User: The target is flagellar protein FliT: MEQLNLVSTTSSQLSDLLDREFAALEAKSFEEVEELQNIKFSLMQDLQSGWDLLKQDDKLDQQIIDELTHKLEMCKEQHLRNSVLLNKQMEITRNLLNAITQKTSANASVYDKLGKMT

The starting nanobody, numbered sequentially along its chain, is: EVQLVESGGGLVQAGGSLRLFCAASGFTVSKYFMAWLRQAPGKRREWVADITPRGSTFYADSVKDRFTISRDNAKNTVSLQMNSLKPEDTAIYFCARPAEPGTVKHFFSEEGYAYWGQGTQVTVSS

The two are predicted to dock like this:
């Protein structure tokens, strides 16, 4: 019972965090994205631990397993959505950095004076 | 004993199609997240698709709308229909299963699969 509540609550927290991550990606708040990703990995560990404890219960109903699996499928969909956006943002950043480093005449001195972009 | 045996690979021209099969024994495929992963020469293993116990399917962005994972519970098999193949799809394709039905680590990474087939080679010529 407590293990079921843990898995259900952690799944909901992960879903909420994945929506926050999406919003941060859209806003290009990459410092916030990094913080959210750290929390995401912690929630994934908690969720795994909750699942491991839950499967030790021989009386666990298949209907309950199906409901929890559905929550995980929703989180997977959110995660994939976020991964597509993250990869797009990284591609844009890489292309912009390449364009900046290829522009040597007009903007080279400003770029060097401000330090190299990360 | 858990065993996964892939088949259906081969040489195909770009734009062609192949269907891969994964025959499973020692467990019931419909109780597990089942996945296809692939490894191109000199590259890291890459997640391609999975199918959940409920039958929901998920795909890597690079194969979405071209590949279809499916399951035949009566034959205890998982399949991967691959259409509109490109040279970059050239790889060894693996069928994989996590250690336990409720393992979630593989959901968000390429890690967490405990059982693998030997793989089947898919080569797409230009």
């Amino acid at each position: 019972m407590e293990q079921l509540n843990l898995v259900s609550t952690t799944s909901s927290q992960l879903s909420d965090l994945l929506d926050r991550e999406f919003a941060a990606l859209e806003a290009k708040s990459f410092e916030e994205v990094e913080e959210l990703q750290n929390i995401k990995f912690s929630l994934m560990q908690d969720l795994q631990s909750g699942w491991d404890l839950l499967k030790q219960d021989d009386k666990l109903d298949q209907q309950i397993i199906d409901e929890l699996t559905h929550k995980l499928e929703m989180c997977k969909e959110q995660h994939l959505r976020n991964s597509v956006l993250l990869n797009k943002q990284m591609e844009i950043t890489r292309n912009l950095l390449n364009a900046i480093t290829q522009k040597t005449s007009a903007n080279a001195s400003v770029y060097d004076k401000l330090g190299k972009m990360t | 004993e858990v065993q996964l045996v892939e088949s259906g690979g081969g040489l195909v021209q770009a734009g062609g199609s192949l269907r891969l099969f994964c025959a499973a024994s020692g467990f019931t495929v419909s109780k597990y997240f089942m996945a296809w992963l692939r490894q191109a020469p000199g590259k890291r293993r890459e997640w391609v698709a999975d199918i959940t116990p409920r039958g929901s399917t998920f795909y890597a962005d690079s194969v979405k709308d071209r590949f279809t994972i499916s399951r035949d519970n009566a034959k205890n098999t998982v399949s991967l229909q691959m259409n509109s193949l490109k040279p970059e799809d050239t790889a060894i394709y693996f069928c994989a299963r996590p250690a336990e039905p409720g393992t979630v680590k593989h959901f968000f990474s390429e890690e967490g699969y405990a059982y693998w087939g030997q793989g089947t080679q898919v080569t797409v010529s230009s």

Reply: All structures and effects on binding here are a prediction model's judgments, computed rather than measured.

User: The first trial is S56N/E100Y. Binder Ser56 in CDR2 hydrogen-bonds to target Glu73, and Glu100 in CDR3 grazes target Lys55. What happens?

Reply: The pair underperforms badly in silico, with no reliable placement on FliT. Asparagine may fit poorly beside Glu73, or tyrosine may forfeit an attraction to Lys55. The starting design remains the baseline.

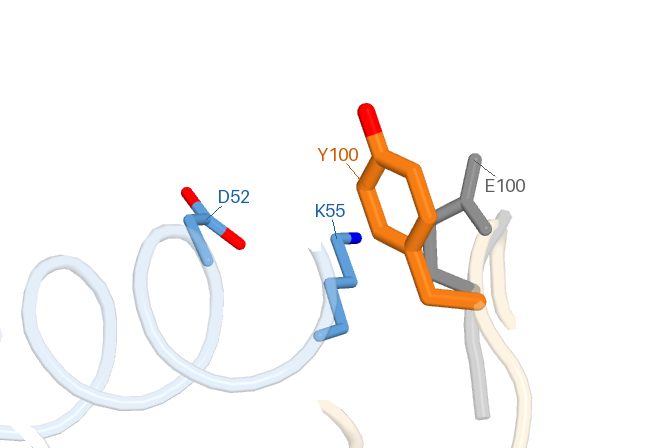
E100Y is overlaid on the baseline pose near target Asp52 and Lys55, with the old side chain gray, the new orange and target residues blue. Here and below, any dashes link polar atoms that lie close in one sampled model; the description keeps to bonds found in a majority of the models.

User: What about E100N/V104A? Binder Glu100 lies near target Lys55, while Val104 in CDR3 nestles against target Leu47, Gln48, Trp51 and Leu72.

Reply: It is predicted to be strongly deleterious, and no dependable pose emerges. Alanine probably underfills that largely hydrophobic patch, though losing Glu100's charge could also contribute.

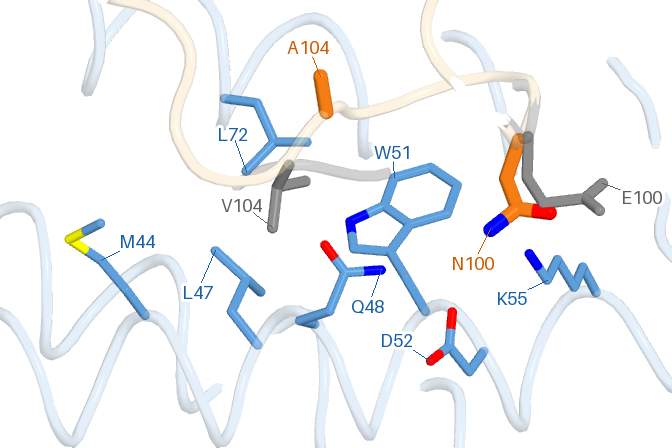
V104A/E100N is overlaid near target Leu47, Gln48, Trp51, Lys55 and Leu72.

User: In F33M/R54T, binder Phe33 in CDR1 brushes target Thr69. Arg54 in CDR2 lies against target Asp66 and Thr69, hydrogen-bonds to His70 and forms a salt bridge with Glu73. How does this fare?

Reply: The change is predicted to be neutral, so the baseline stays. Met33 makes no lasting contact, while Thr54 touches Thr69 and hydrogen-bonds to Glu73. Arginine's reach and charge seem dispensable, perhaps because Glu73 keeps a partner.

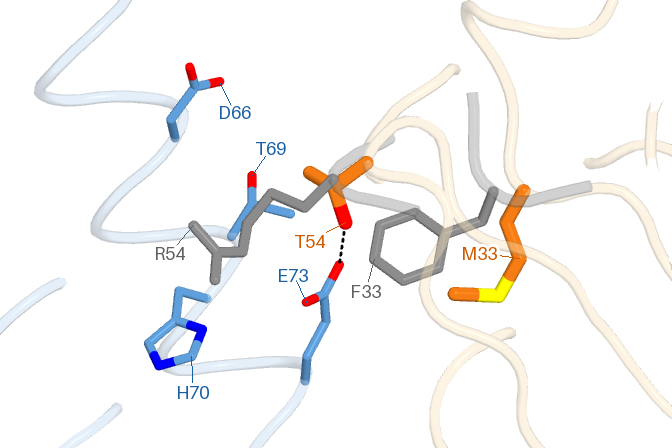
R54T/F33M is shown with target Asp66, Thr69, His70 and Glu73.

User: P98S/P101S replaces two binder CDR3 prolines, neither in steady contact with FliT. Does it matter?

Reply: It outperforms the baseline in silico and takes its place. Neither serine makes a steady contact in this prediction, so contacts don't explain the gain. Removing proline's backbone constraint may let the loop settle differently.

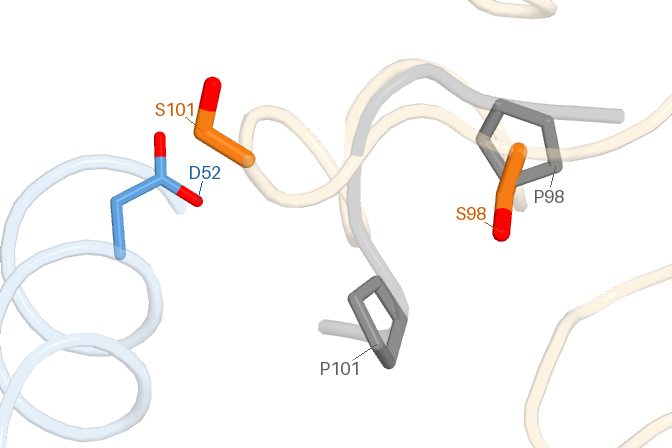
P101S/P98S is shown with target Asp52, the two binders superimposed.

User: Next is V104R/S109T. Binder Val104 occupies the patch around target Trp51, and Ser109 in CDR3 has no consistent partner.

Reply: This variant is less likely to bind, by the model. It adopts a different pose, with Arg104 skimming target Asn38 and Ser42, and Thr109 grazing target Leu6. A long, charged side chain probably suits the original hydrophobic patch poorly.

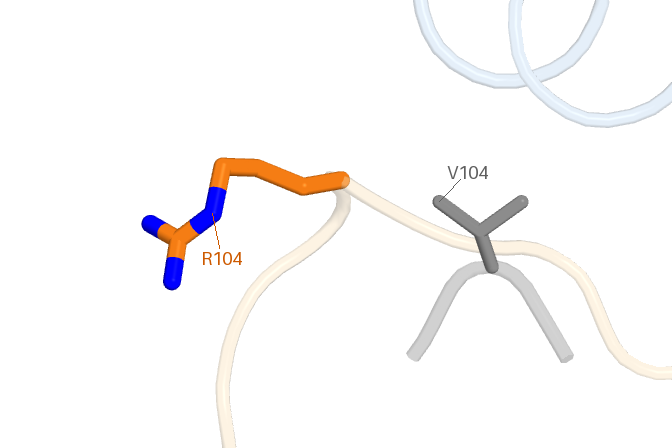
V104R is shown with the binders superimposed and no target residue near enough to draw.

User: And D50E/F58K, in CDR2? Binder Asp50 forms a salt bridge with target Lys76, and Phe58 lies across target Glu73, Lys76, Glu77 and Leu80.

Reply: Binding becomes far less likely, by the model, which finds no convincing pose. Glutamate keeps the charge but may overreach, while lysine removes an aromatic face and could repel Lys76.

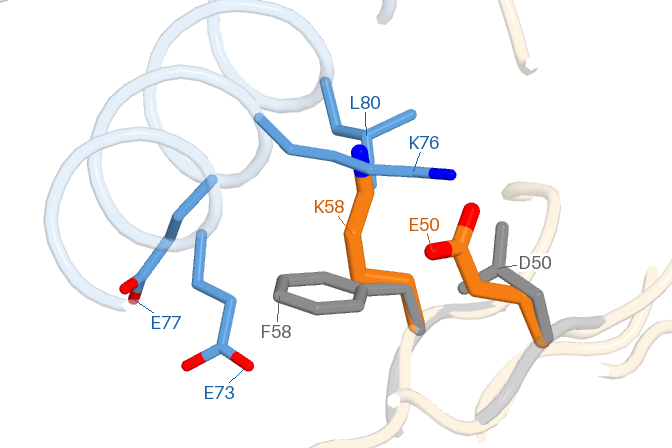
F58K/D50E is overlaid near target Glu73, Lys76, Glu77 and Leu80.

User: T52H/S56K changes binder Thr52 and Ser56, both CDR2 hydrogen-bond partners of target Glu73. What follows?

Reply: The prediction is strongly deleterious, with no trustworthy complex. Histidine may be too bulky where threonine's hydroxyl meets Glu73, but this trial cannot separate the mutations.

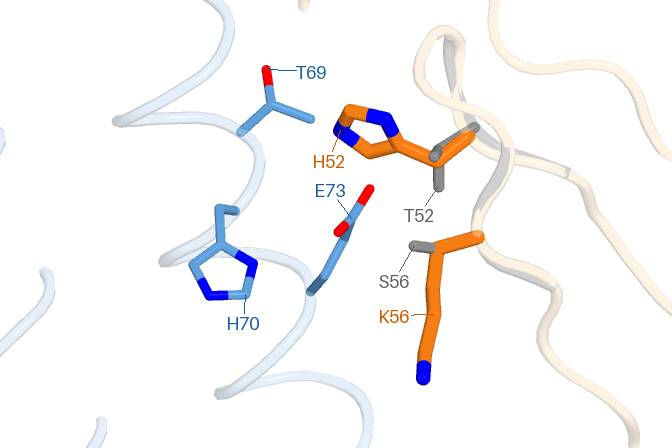
T52H/S56K is overlaid near target Thr69, His70 and Glu73.

User: How about F107Q/F108M in CDR3? Binder Phe107 rests on target Leu72 and Glu73, and Phe108 on target Met44 and Cys75.

Reply: It underperforms severely in silico and cannot be placed with confidence. Flexible side chains probably cover these helical surfaces less well than the broad rings.

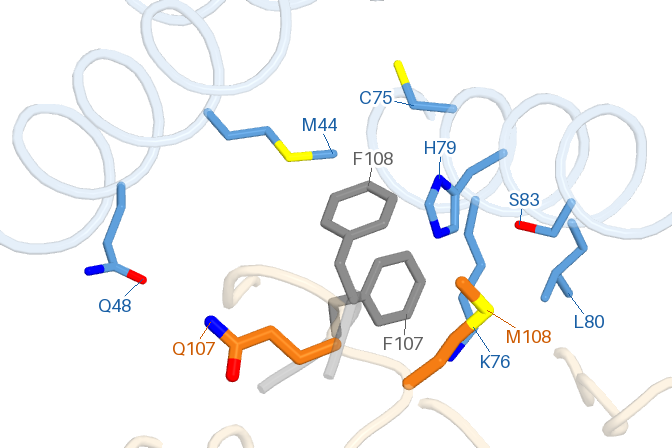
F108M/F107Q is overlaid near target Met44, Cys75, Lys76 and His79.

User: F58Y/F107L alters binder Phe58, which spans the target helix from Glu73 to Leu80, and Phe107, which meets target Leu72 and Glu73. What is predicted?

Reply: A strongly deleterious effect, with the pose left uncertain. Both mutations are chemically modest, so the fit may be tight: tyrosine's hydroxyl could lack room, or leucine could be a poor substitute for a flat ring.

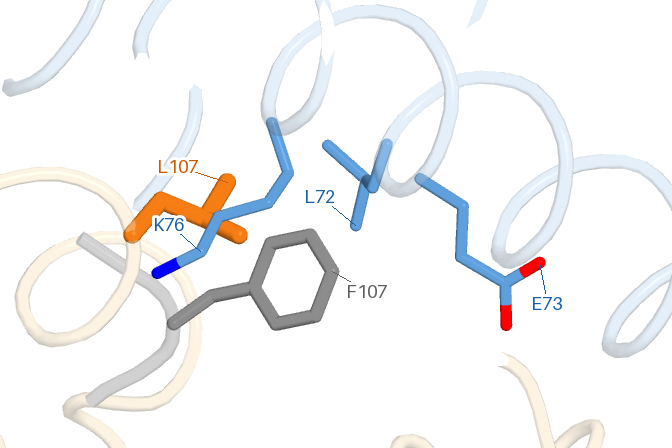
F107L is shown with target Leu72, Glu73 and Lys76.

User: Then comes T52D/V104A. Binder Thr52 hydrogen-bonds to target Glu73, and Val104 sits against target Leu47, Gln48, Trp51 and Leu72.

Reply: By the model, this design is much less likely to bind and has no settled pose. Aspartate could repel Glu73, and alanine again removes hydrophobic bulk, though neither is tested alone.

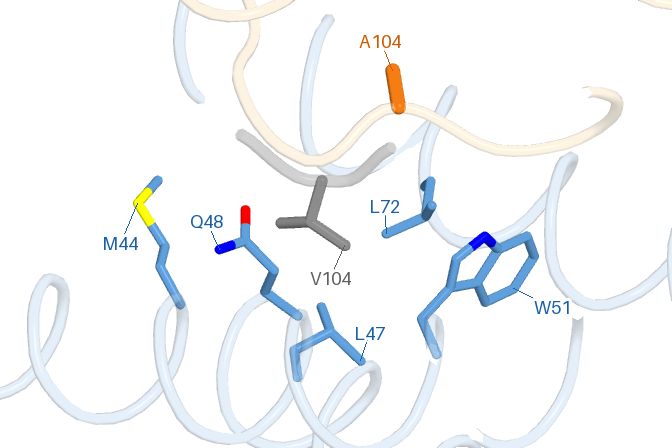
V104A is overlaid near target Met44, Leu47, Gln48, Trp51 and Leu72.

User: What of F58K/K105N? Binder Phe58 covers the helix around target Lys76, and the backbone of Lys105 in CDR3 hydrogen-bonds to target Gln48.

Reply: The pair underperforms by a wide margin in silico, yielding no credible pose. Asparagine could in principle keep a backbone bond, so the lost ring is the likelier cause.

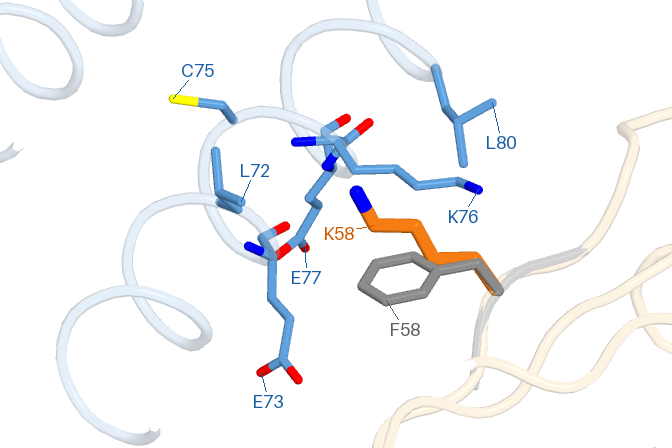
F58K is overlaid near target Glu73, Lys76, Glu77 and Leu80.

User: D50Q/V104W changes binder Asp50, paired with target Lys76, and Val104, beside target Leu47 and Trp51. How does it compare?

Reply: It is predicted to be highly deleterious, and its placement is unresolved. Glutamine cannot form the salt bridge, and tryptophan, although hydrophobic, may overfill valine's space.

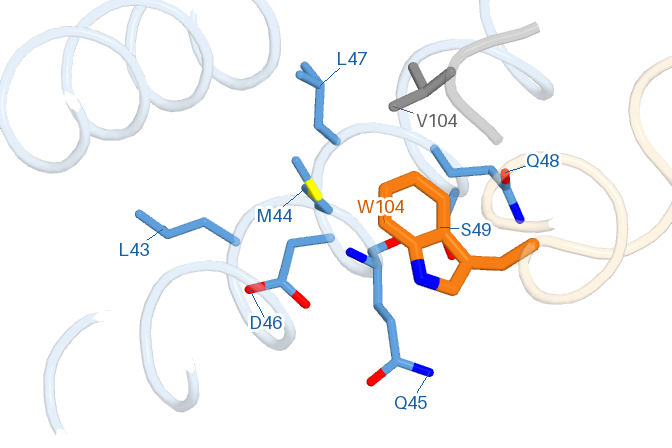
V104W is overlaid near target Met44, Leu47 and Gln48.

User: Next is S56K/T103V. Binder Ser56 hydrogen-bonds to target Glu73, while Thr103 in CDR3 has no regular contact.

Reply: This is predicted to be beneficial and becomes the baseline. Lys56 lies against Glu73 and forms a salt bridge with target Glu77. Val103 brushes target Gln48, and binder Phe33 now rests on target Thr69. Lysine plausibly suits this acidic stretch, though either mutation could drive the gain. Its acceptance here points to histidine as the problem in T52H/S56K.

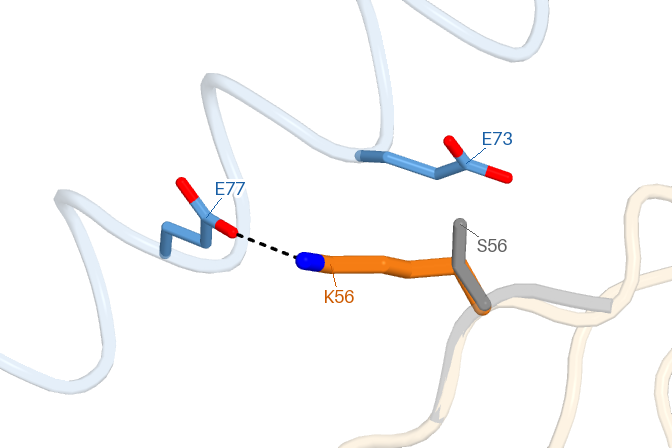
S56K is shown with target Glu73 and Glu77.

User: And V104T/F108L? Binder Val104 fills the patch by target Trp51, with a backbone bond to Gln48. Binder Phe108 touches target Met44, Leu72, Cys75, Lys76 and His79.

Reply: It underperforms heavily in silico. Thr104 only skims the patch, and Leu108 sits on target His79 and Leu80. Binder Trp47, Asp61 and Gly102 also lose contacts with target Lys76, Val84 and Asp52, respectively. Added polarity at 104, the missing ring at 108, or both may unseat the wider interface.

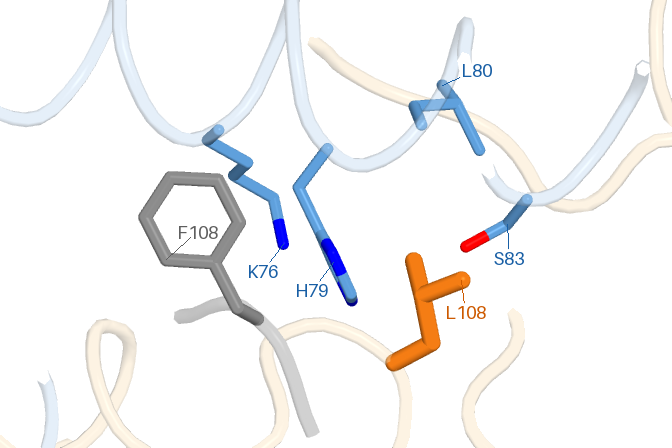
F108L is shown with target Lys76, His79, Leu80 and Ser83, the binders superimposed.

User: What does S101P/G102E do? In CDR3, binder Ser101 now leans on target Asp52, and Gly102 hydrogen-bonds to that residue through its backbone.

Reply: The variant is more likely to bind, by the model, and is carried forward. The restored Pro101 only grazes Asp52, while Glu102 keeps the backbone bond. These contacts don't explain the gain, though a less flexible loop might.

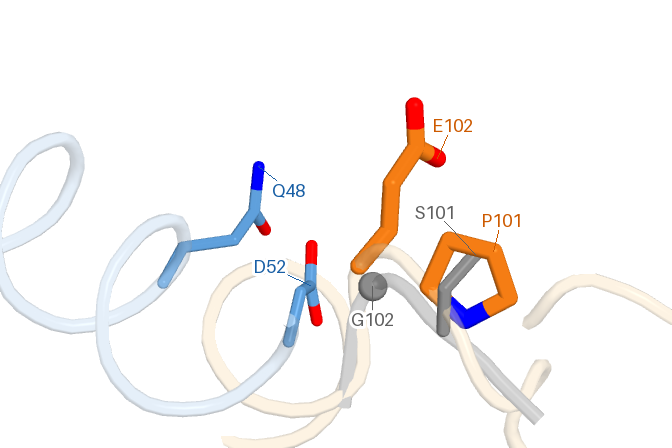
G102E/S101P is shown with target Gln48 and Asp52.

User: Consider K56E/F108A. In this baseline, binder Lys56 rests on target Glu73, and Phe108 on target Met44, Cys75, Lys76 and His79.

Reply: The predicted effect is severely deleterious, leaving no reliable pose. Glutamate may be repelled by target Glu73 and Glu77, and alanine removes most of the ring's packing surface.

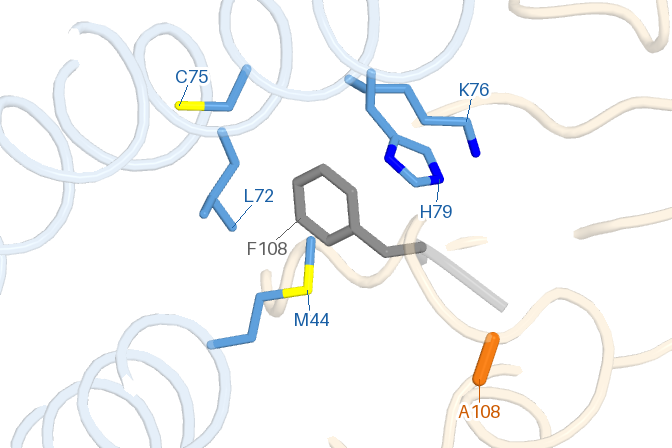
F108A is overlaid near target Met44, Cys75, Lys76 and His79.

User: How does P101H/F107E fare? Binder Pro101 grazes target Asp52. Binder Phe107 contacts target Leu72, Glu73 and Lys76, with a backbone bond to that lysine.

Reply: In silico, it greatly underperforms. His101 brushes target Gln48, and Glu107 touches Leu72 and Lys76 without the backbone bond. Binder Val104 trades target Trp51 for Met44, while binder Trp47 and Glu102 lose their contacts with target Lys76 and Asp52, respectively. An acid replacing the ring near Glu73 may displace the loop.

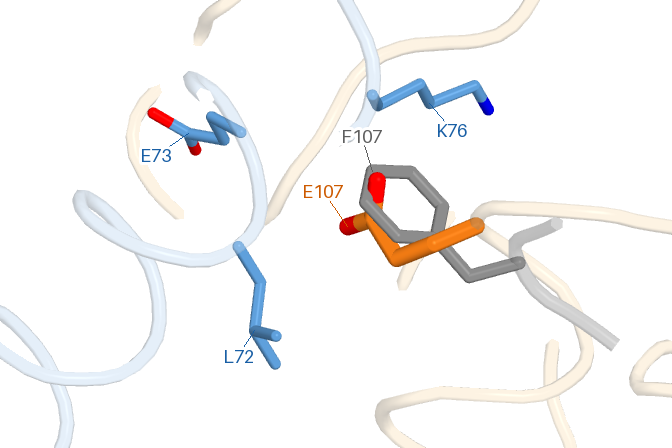
F107E is shown with target Leu72, Glu73 and Lys76.

User: What about F33I/F58Q? Binder Phe33 sits on target Thr69, and Phe58 on target Glu73, Lys76, Glu77 and Leu80.

Reply: The model finds it far less likely to bind and gives no firm pose. This fits a preference for phenylalanine at 58, although isoleucine at 33 may share the blame.

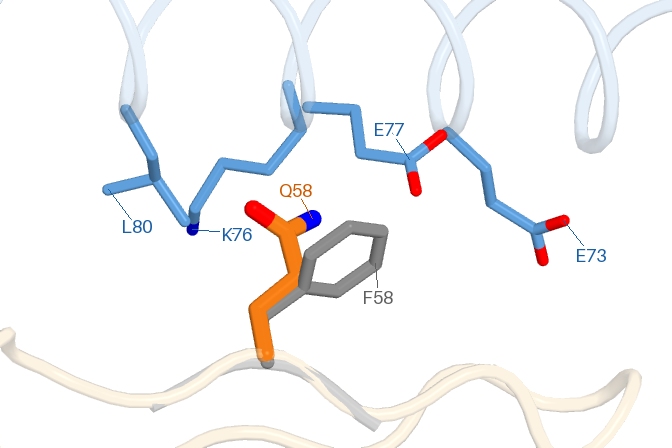
F58Q is overlaid near target Glu73, Lys76, Glu77 and Leu80.

User: Which design is best overall?

Reply: The baseline reached with S101P/G102E, which far outperforms the start in silico. With position 101 back to proline, it carries S56K/P98S/G102E/T103V: EVQLVESGGGLVQAGGSLRLFCAASGFTVSKYFMAWLRQAPGKRREWVADITPRGKTFYADSVKDRFTISRDNAKNTVSLQMNSLKPEDTAIYFCARSAEPEVVKHFFSEEGYAYWGQGTQVTVSS

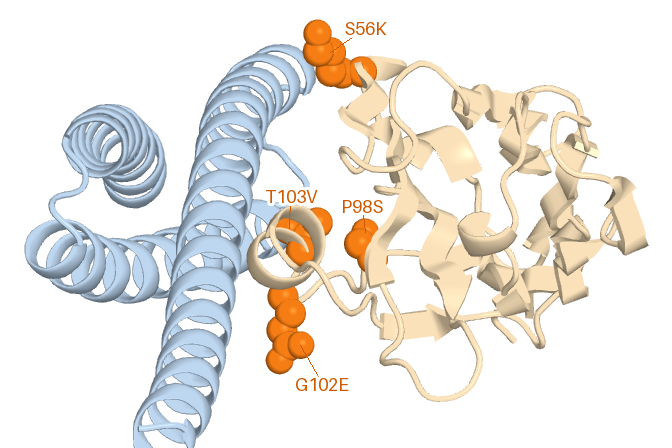
The whole final complex shows the target in pale blue, the binder in pale orange and side chains that differ from the start as orange spheres.

User: What does FliT want from a binder?

Reply: The predictions favor polar partners along the target's charged helix: binder Asp50 for target Lys76, and a small hydrogen-bonding residue, Thr52, for target Glu73. Nearby, binder position 54 accepts arginine or threonine, and 56 serine or lysine, although lysine's salt bridge does not persist in the final design.

They also favor closely fitted nonpolar side chains: binder Val104 by target Leu47, Trp51 and Leu72, and phenylalanines at 58, 107 and 108, covering target Met44 and the stretch from Leu72 to Leu80. Framework Trp47 adds packing against target Lys76 and Leu80.

The predicted gains come around this core, in designs altering binder positions 56, 98 and 101 to 103. In the final model, binder Val103 reaches target Trp51, and binder Glu100 forms a salt bridge with target Lys55.

Because the mutations come in pairs, individual preferences remain inferences. Still, the predictions argue against replacing the three core phenylalanines, changing Val104's size or polarity, disturbing binder Asp50 or Thr52, and placing acids beside target Glu73.